# Side-chain swaps in a nanobody against a DUF1330 protein

The target was a DUF1330 domain-containing protein from Pseudomonadota: MNNPALFVAEFEISDAEGMTPYLTQIGATLEPFGGRLVSLDHNVVSLEGDTVKGGMAVIAFDDMEKAQAWYHSAAYQAIIPIRQKAARTRAYIIDGLAQ

The starting binder was a 126-residue nanobody: EVQLLESGGGEVQPGGSLRLSCAASGFSFSLSILSWYRQAPGKQREWVSTIWSGGGTYYAESVKGRFTISRDNAKNTLYLQMSSLRAEDTAVYYCAALDLGPFLRPGGRGENKEYWGQGTLVTVKP

The two are predicted to dock like this:
Amino acid sequence: MNNPALFVAEFEISDAEGMTPYLTQIGATLEPFGGRLVSLDHNVVSLEGDTVKGGMAVIAFDDMEKAQAWYHSAAYQAIIPIRQKAARTRAYIIDGLAQ
Amino acid sequence: EVQLLESGGGEVQPGGSLRLSCAASGFSFSLSILSWYRQAPGKQREWVSTIWSGGGTYYAESVKGRFTISRDNAKNTLYLQMSSLRAEDTAVYYCAALDLGPFLRPGGRGENKEYWGQGTLVTVKP
């Protein structure tokens, strides 16, 4: 069993209605890879360093291979432009510890 | 069965206030992104405001500073507090929900679902 992986996105929405098609479709892109929304938060408590200006999302996968395969999948890549038009995003995947 | 039932509409003087409510059942309310839309006679439906499951709020420019969206997950109720009402705010107001519940469950399948209420009429007197 590989260590879990977390896709983490910081997002600042400029077009809230424009996000709807992305949000409608993203679940279907995640399902084949076992992705699960862990957190979706606009009340981020900034403690040190640069302030998170918008919200954050955390999506968990069983391992790093699954997370990266999802991100690069044809289905997810097809909806990325919708998100990028409606929001500024900084996203990354971190490896987790076995639990 | 999914239900979204708006209430709180009515007639109001210019400059007045109203509070709309949307009572919800039959879906994962706390995991949903919730919105208000409105449609004036003879016009296309327009977006008014959205509140995310994580609390972020967004408003159309035409209502910023006058309308406040909020939600009460314990009561499965979405609110729109409207103040400084103007004649151009006259419309049928609809609540809408994008249910992210299918997204959250391991082994869940299908697309996230969007649901709509039947609307409540707000009339701002001339």

The site combined helical residues between Ala16 and Glu31, strand residues including Ile13, Leu37 and Leu40, and a loop carrying His42 and Asn43. All structures and binding outcomes here were computed, and none was measured. Numbering is sequential along each chain and follows no antibody scheme.

In the binder's second antigen-binding loop (CDR2), Trp52 lay among target Phe11, Ile13, Met19, Leu23, Leu40 and His42, while Gly54 and Tyr58 hydrogen-bonded to that histidine. In CDR3, Leu98 met target Leu23, Phe103 and Leu104 met target Leu37, and Arg109 formed a salt bridge with target Glu31. Each mutant was built on and compared with the best design so far, called the template.

## I33V/S53I/L98I

I33V/S53I/L98I was predicted to come out ahead of the starting design, and became the template. In a shifted pose, binder Val33 and Ile53 settled against target Leu23 and Leu40, which their predecessors had only grazed. Binder Ile98 reached target Thr20 and Thr24 as well as Leu23, and binder Asn112 gained contact with target Thr24 and a hydrogen bond to the Gly27 backbone. Fuller nonpolar packing probably helped, though this mutant alone could not apportion the credit.

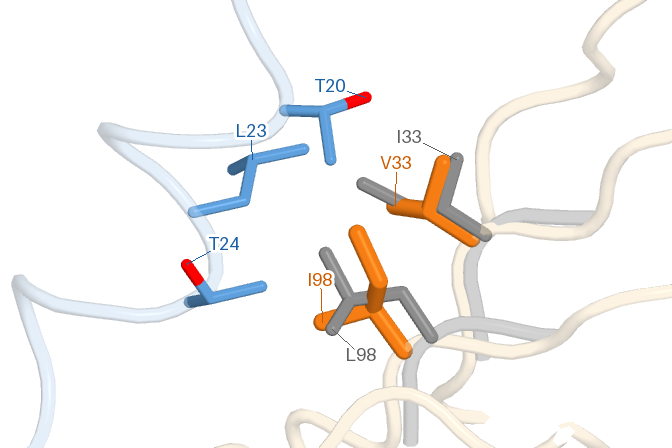
L98I and I33V beside target Thr20, Leu23 and Thr24, with old side chains gray, new ones orange and target residues blue. Here and below, any dashes link polar atoms that lie close in one sampled model; the text follows the consensus of the predictions, so the two can differ.

## W52L/L104F/N112Y

With W52L/L104F/N112Y applied, predicted binding was reduced. Of the tryptophan's broad patch, binder Leu52 kept only target Phe11, and binder Gly54 lost its backbone hydrogen bond to target His42. Binder Tyr112 traded the bond to target Gly27 for packing. These losses apparently outweighed the added reach of binder Phe104 to target Val38.

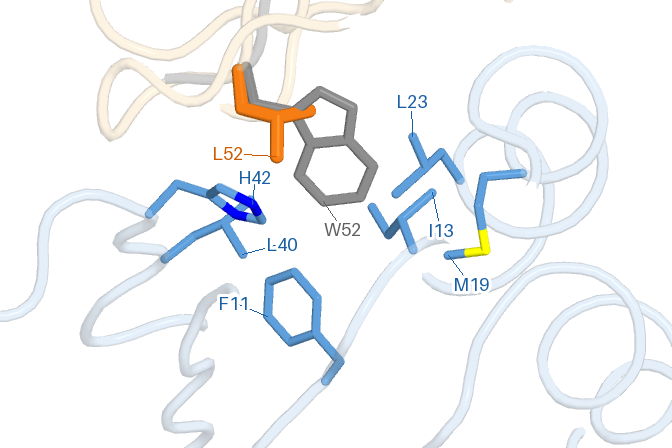
W52L with target Phe11, Ile13, Met19, Leu23, Leu40 and His42.

## I98Q/F103Y/E114Q

In this binder, I98Q/F103Y/E114Q lowered computed binding. The nanobody docked differently: its Gln98 bonded to the backbone of target Leu40, its Tyr103 left target Leu37 for Ile13 and His42, and its Gln114 found no lasting partner. Adding polar groups at two hydrophobic contacts may have undermined the original arrangement.

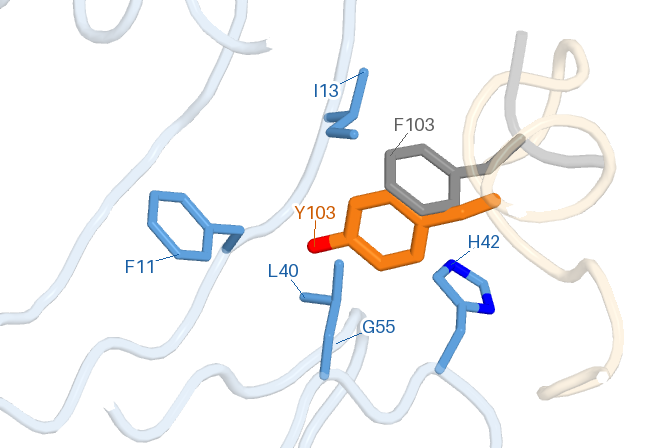
F103Y near target Phe11, Ile13, Leu40 and His42, with the old binder laid onto the new pose.

## R109N

R109N was evaluated for its effect on binding, and the prediction was neutral, so arginine stayed. Binder Arg109 only brushed target Glu31 in this template, as did Asn109. The starting salt bridge was already gone, which probably left little to lose.

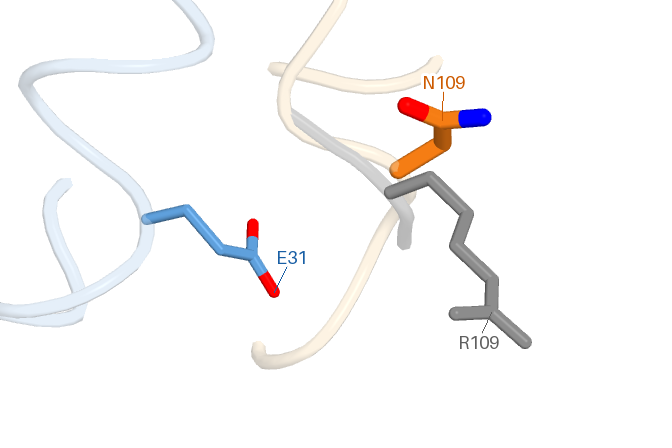
R109N beside target Glu31.

## G54N/Y58L/I98V

With G54N/Y58L/I98V in place, the binder fell far short of the template in the predictions. It could not be placed reliably, so its contacts were unknown. The swaps had altered three anchors: Gly54, whose backbone bonded to target His42 and Asn43; Tyr58, which also bonded to target His42; and Ile98, on the target helix. Leucine lacks tyrosine's hydroxyl and valine is shorter than isoleucine, but no one swap could be blamed.

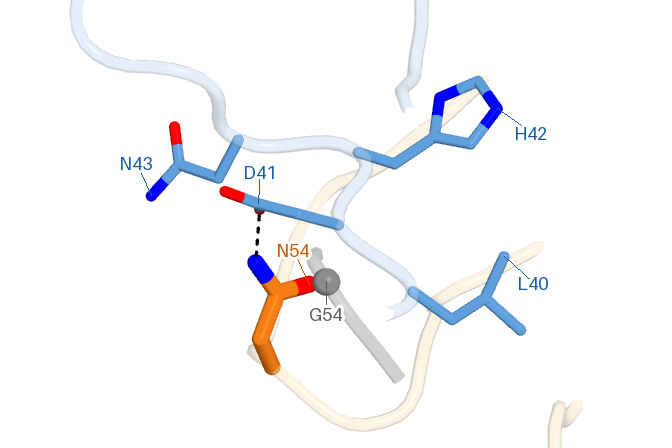
G54N with target Leu40, Asp41, His42 and Asn43.

## I98L

I98L, a return to the starting residue, was expected to finish behind the template. Binder Leu98 held target Leu23 but let go of Thr20 and Thr24. Binder Val33 also lost its packing, and binder Asn112 exchanged target Thr24 and Gly27 for a bond to the Leu23 backbone. Since leucine and isoleucine are isomers, this single swap pointed to shape: branching nearer the backbone seemed to fit the helix better.

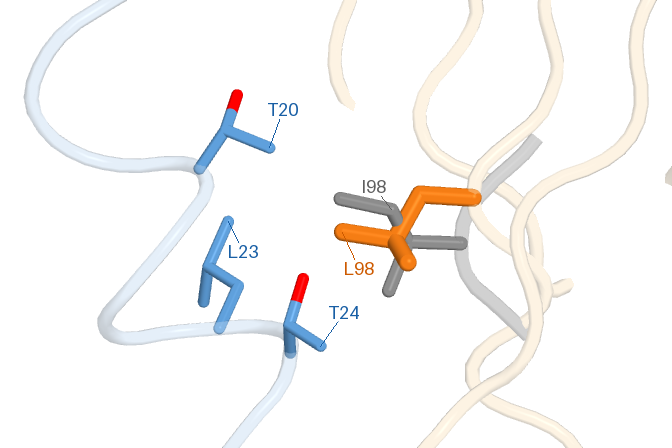
I98L with target Thr20, Leu23 and Thr24.

## Y58K/R109E/E114A

With Y58K/R109E/E114A applied, modelled binding dropped sharply, and no dependable pose emerged. Lysine removed the binder ring that had covered target Ile13, Ala16 and His42, while binder Glu109 may have been repelled by target Glu31. Binder Glu114 had only skimmed the target, making its loss a less obvious cause.

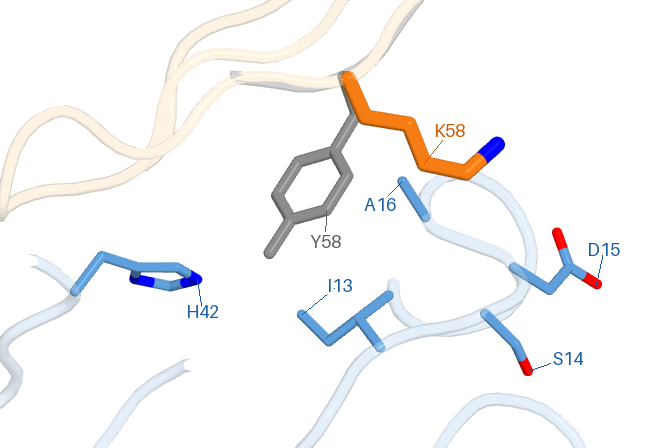
Y58K laid onto the earlier design's pose, with target Ile13, Ser14, Asp15, Ala16 and His42.

## W52L/I53F/G110I

W52L/I53F/G110I weakened predicted binding. Binder Leu52 again failed to cover the tryptophan's patch, although binder Phe53 spanned target Leu37 and Leu40. Binder Ile110 rested on target Gly27, Ala28 and Glu31, but without glycine's backbone hydrogen bonds to the latter two. Binder Ile98 also slipped off target Thr20. The new hydrophobic contacts seemingly could not repay these losses.

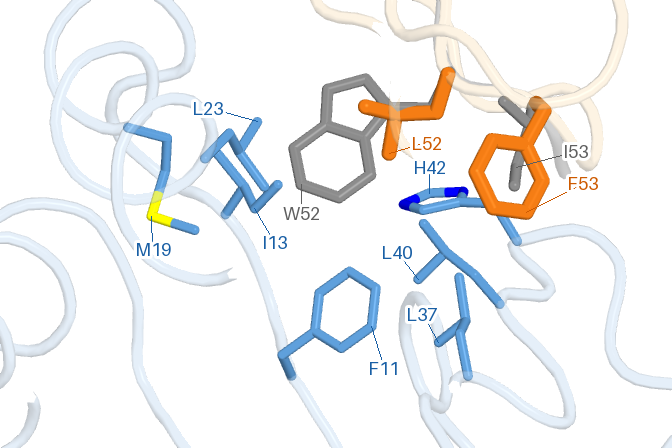
W52L and I53F with target Phe11, Ile13, Met19, Leu23, Leu37, Leu40 and His42.

## G54T/R109Y/E114N

With G54T/R109Y/E114N in place, the binder was computed to underperform the template. The pose shifted, with binder Thr54 hydrogen-bonding to target Asp41, His42 and Asn43, and binder Tyr109 to the backbone of target Gly34 and Gly35. Binder Asn114 remained peripheral, and binder Asn112 lost its bond to target Gly27. With so much gained, the contacts did not readily explain the decline.

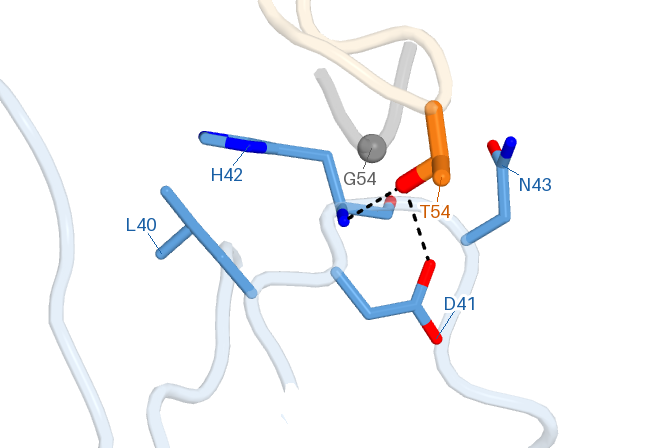
G54T with target Leu40, Asp41, His42 and Asn43.

## F103H

For F103H, the computed verdict was neutral, and the template kept phenylalanine. Binder Phe103 had touched target Ile26, Gly27, Leu30 and Leu37 and shared a backbone hydrogen bond with Leu37. Histidine retained only the Gly27 contact, suggesting that the phenyl ring contributed less than its many neighbors implied.

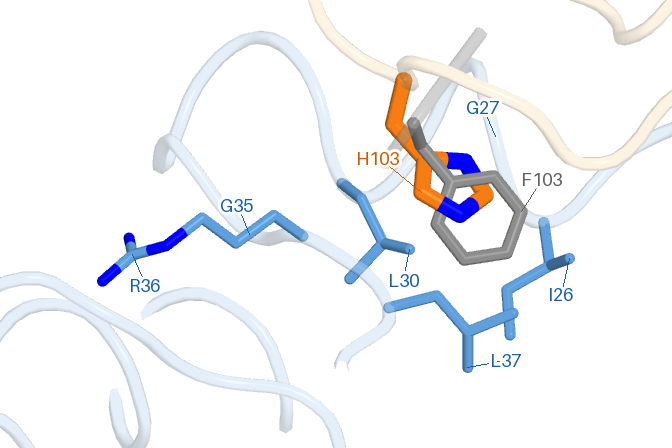
F103H with target Ile26, Gly27, Leu30, Gly35, Arg36 and Leu37.

## G56T/L100V/G110K

G56T/L100V/G110K was predicted to come out behind the template. In a different pose, binder residue 56 moved from near target His42 to the helix around Ala28, while binder residue 110 left that helix for target Asn43. Binder Val100 met target Leu23 and Leu40 instead of Leu37. Losing the backbone bonds of binder Gly110 may have encouraged the rearrangement.

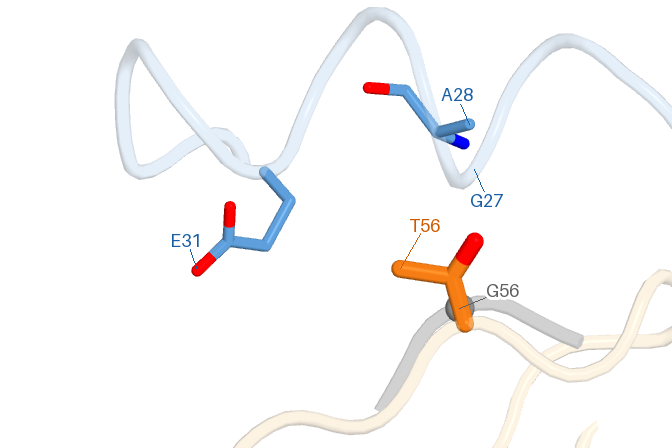
G56T near target Gly27, Ala28 and Glu31, with the old binder laid onto the new pose.

## W52M/I53Y/G54S

With W52M/I53Y/G54S applied, expected binding was greatly reduced, and the placement was too uncertain to interpret. These consecutive binder residues had supplied both broad packing and the backbone bonds to target His42 and Asn43. Replacing a rigid ring and a glycine, which permits unusual backbone angles, could have disturbed both.

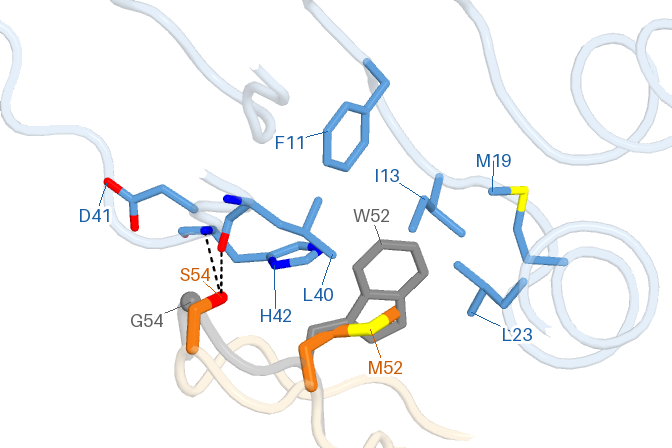
G54S and W52M with target Phe11, Ile13, Met19, Leu23, Leu40, Asp41 and His42.

## W52F/I53P/N112S

In this binder, W52F/I53P/N112S boosted predicted binding, and all three swaps entered the template. Binder Phe52 kept a ring against target Ile13, Leu23 and His42, and binder Pro53 stayed on target Leu40. Binder Ser112 held target Thr24 without the bond to Gly27, while binder Pro106 gained target Arg36. The contacts alone did not account for the improvement; proline may have stiffened CDR2 in a useful shape, but no mutant isolated it.

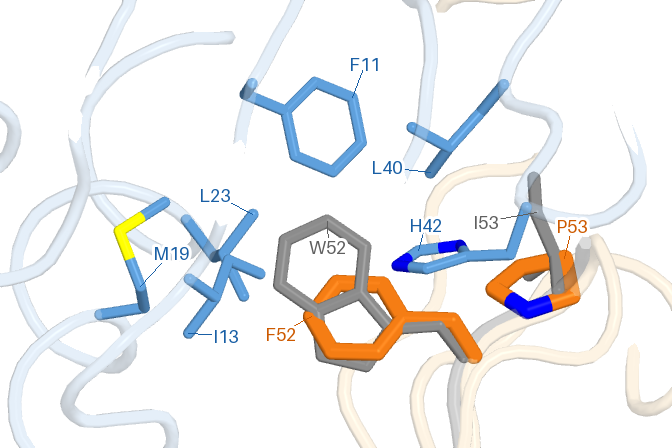
W52F and I53P with target Phe11, Ile13, Met19, Leu23, Leu40 and His42.

## F52M/F103T/P106E

Carrying F52M/F103T/P106E, the binder underperformed the new template in the model. Its Met52 kept only target His42, its Thr103 made just glancing contacts with no backbone bond to target Leu37, and its Glu106 failed to engage target Arg36 despite the opposite charge. Thinner packing was the likely cost, even though binder Ser112 gained a backbone bond to target Thr24.

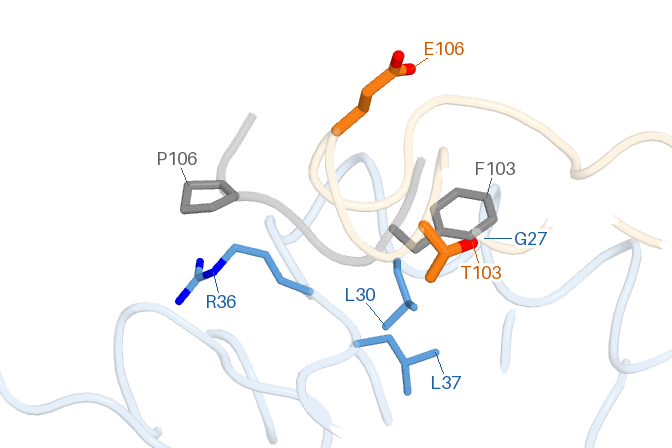
F103T and P106E with target Gly27, Leu30, Arg36 and Leu37.

## S112K

S112K was assessed alone, and the prediction was strongly unfavorable. Binder Ser112 had sat against target Thr24, whereas lysine made no persistent contact. One lost contact seemed too little for so large an effect, so the long, charged side chain probably could not be accommodated beside the helix.

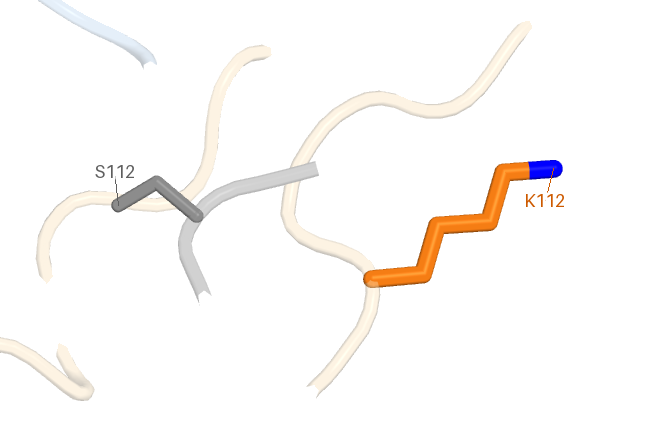
S112K with the old binder laid onto the new pose and no target residue close enough to draw.

## F103L

F103L was predicted to finish ahead of the template and was carried forward. In this background, binder Phe103 had leaned on target Gly27. Leucine kept the backbone hydrogen bond with target Leu37 and packed against that same residue, while binder Ser112 gained a backbone bond with target Thr24. A smaller but still hydrophobic side chain may have let CDR3 seat more closely.

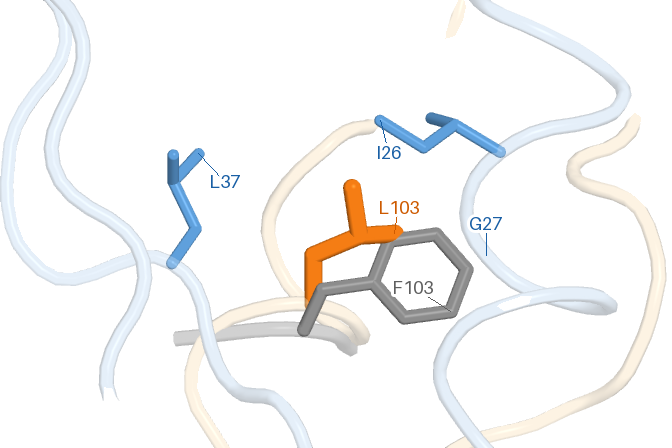
F103L with target Ile26, Gly27 and Leu37.

## Y58S/G110N/S112Y

With Y58S/G110N/S112Y applied, computed binding fell steeply. The binder adopted another pose, in which its Ser58 had left target Ile13, Ala16 and His42. Its residues 110 and 112 gave up their backbone bonds to the target helix and landed by target His42. Removing one ring while enlarging two small residues plausibly spoiled the fit of both loops.

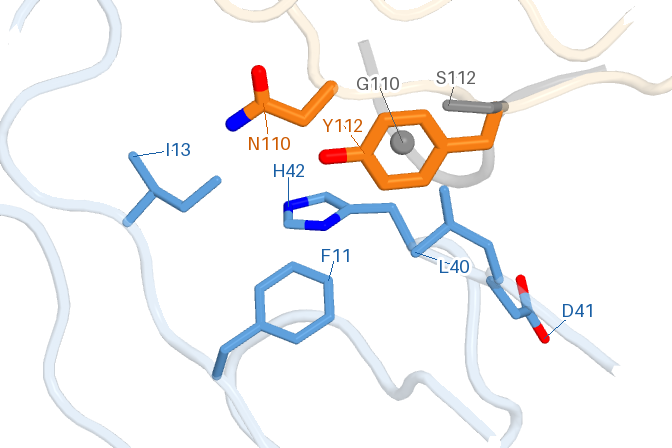
S112Y and G110N near target Phe11, Ile13, Leu40, Asp41 and His42, with the old binder laid onto the new pose.

## F52M/G56L/L100M

F52M/G56L/L100M greatly reduced predicted binding. Binder Met52 left target Ile13, Leu23 and His42 for Leu40 and Asp41; binder Leu56 met target Asp41, and binder Met100 met target Leu40. Although unchanged, binder Gly54 and Tyr58 both lost their hydrogen bonds to target His42, which probably mattered more than the new packing.

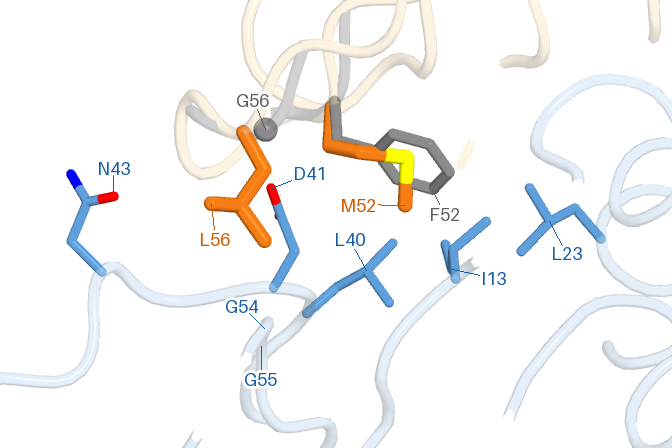
F52M and G56L with target Ile13, Leu23, Leu40, Asp41 and Asn43.

## The final design and what the target wants

The best design carried I33V/W52F/S53P/L98I/F103L/N112S. It was predicted to bind far better than the start, through a confidently modelled interface.

Its sequence was: EVQLLESGGGEVQPGGSLRLSCAASGFSFSLSVLSWYRQAPGKQREWVSTIFPGGGTYYAESVKGRFTISRDNAKNTLYLQMSSLRAEDTAVYYCAAIDLGPLLRPGGRGESKEYWGQGTLVTVKP

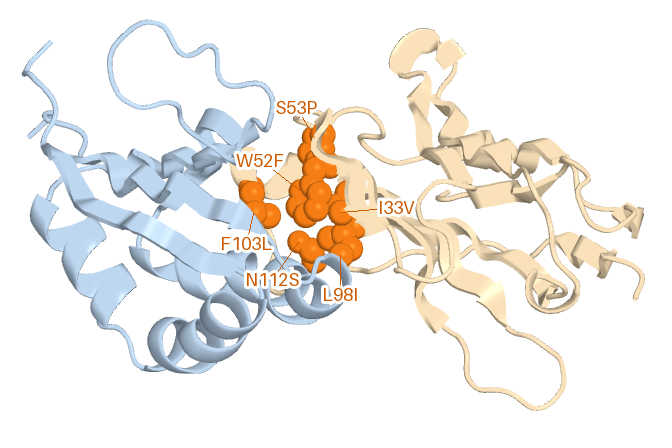
The final complex, with the target pale blue, the binder pale orange and side chains that differ from the start as orange spheres.

In CDR2, the predictions favored an aromatic residue at binder position 52 against target Ile13, Leu23 and His42, with Gly54 and Tyr58 hydrogen-bonded to that histidine. Elsewhere they favored modestly sized nonpolar side chains: binder Pro53 on target Leu40, binder Val33 and Ile98 around target Leu23, and binder Leu103 on target Leu37. Small residues at binder positions 110 and 112, glycine and serine, went with backbone hydrogen bonds to the target helix. Single swaps supported the choices at 98 and 103 and argued against lysine at 112; the other preferences were inferred from combined swaps.

Mutants were predicted to fare worse when they put leucine or methionine at binder position 52, replaced Gly54, Tyr58 or Gly110, or placed a bulky residue at 112. A positive charge at binder position 109 appeared dispensable. Overall, the predictions favored close-fitting side chains that preserved the backbone hydrogen bonds over larger ones that merely added contacts.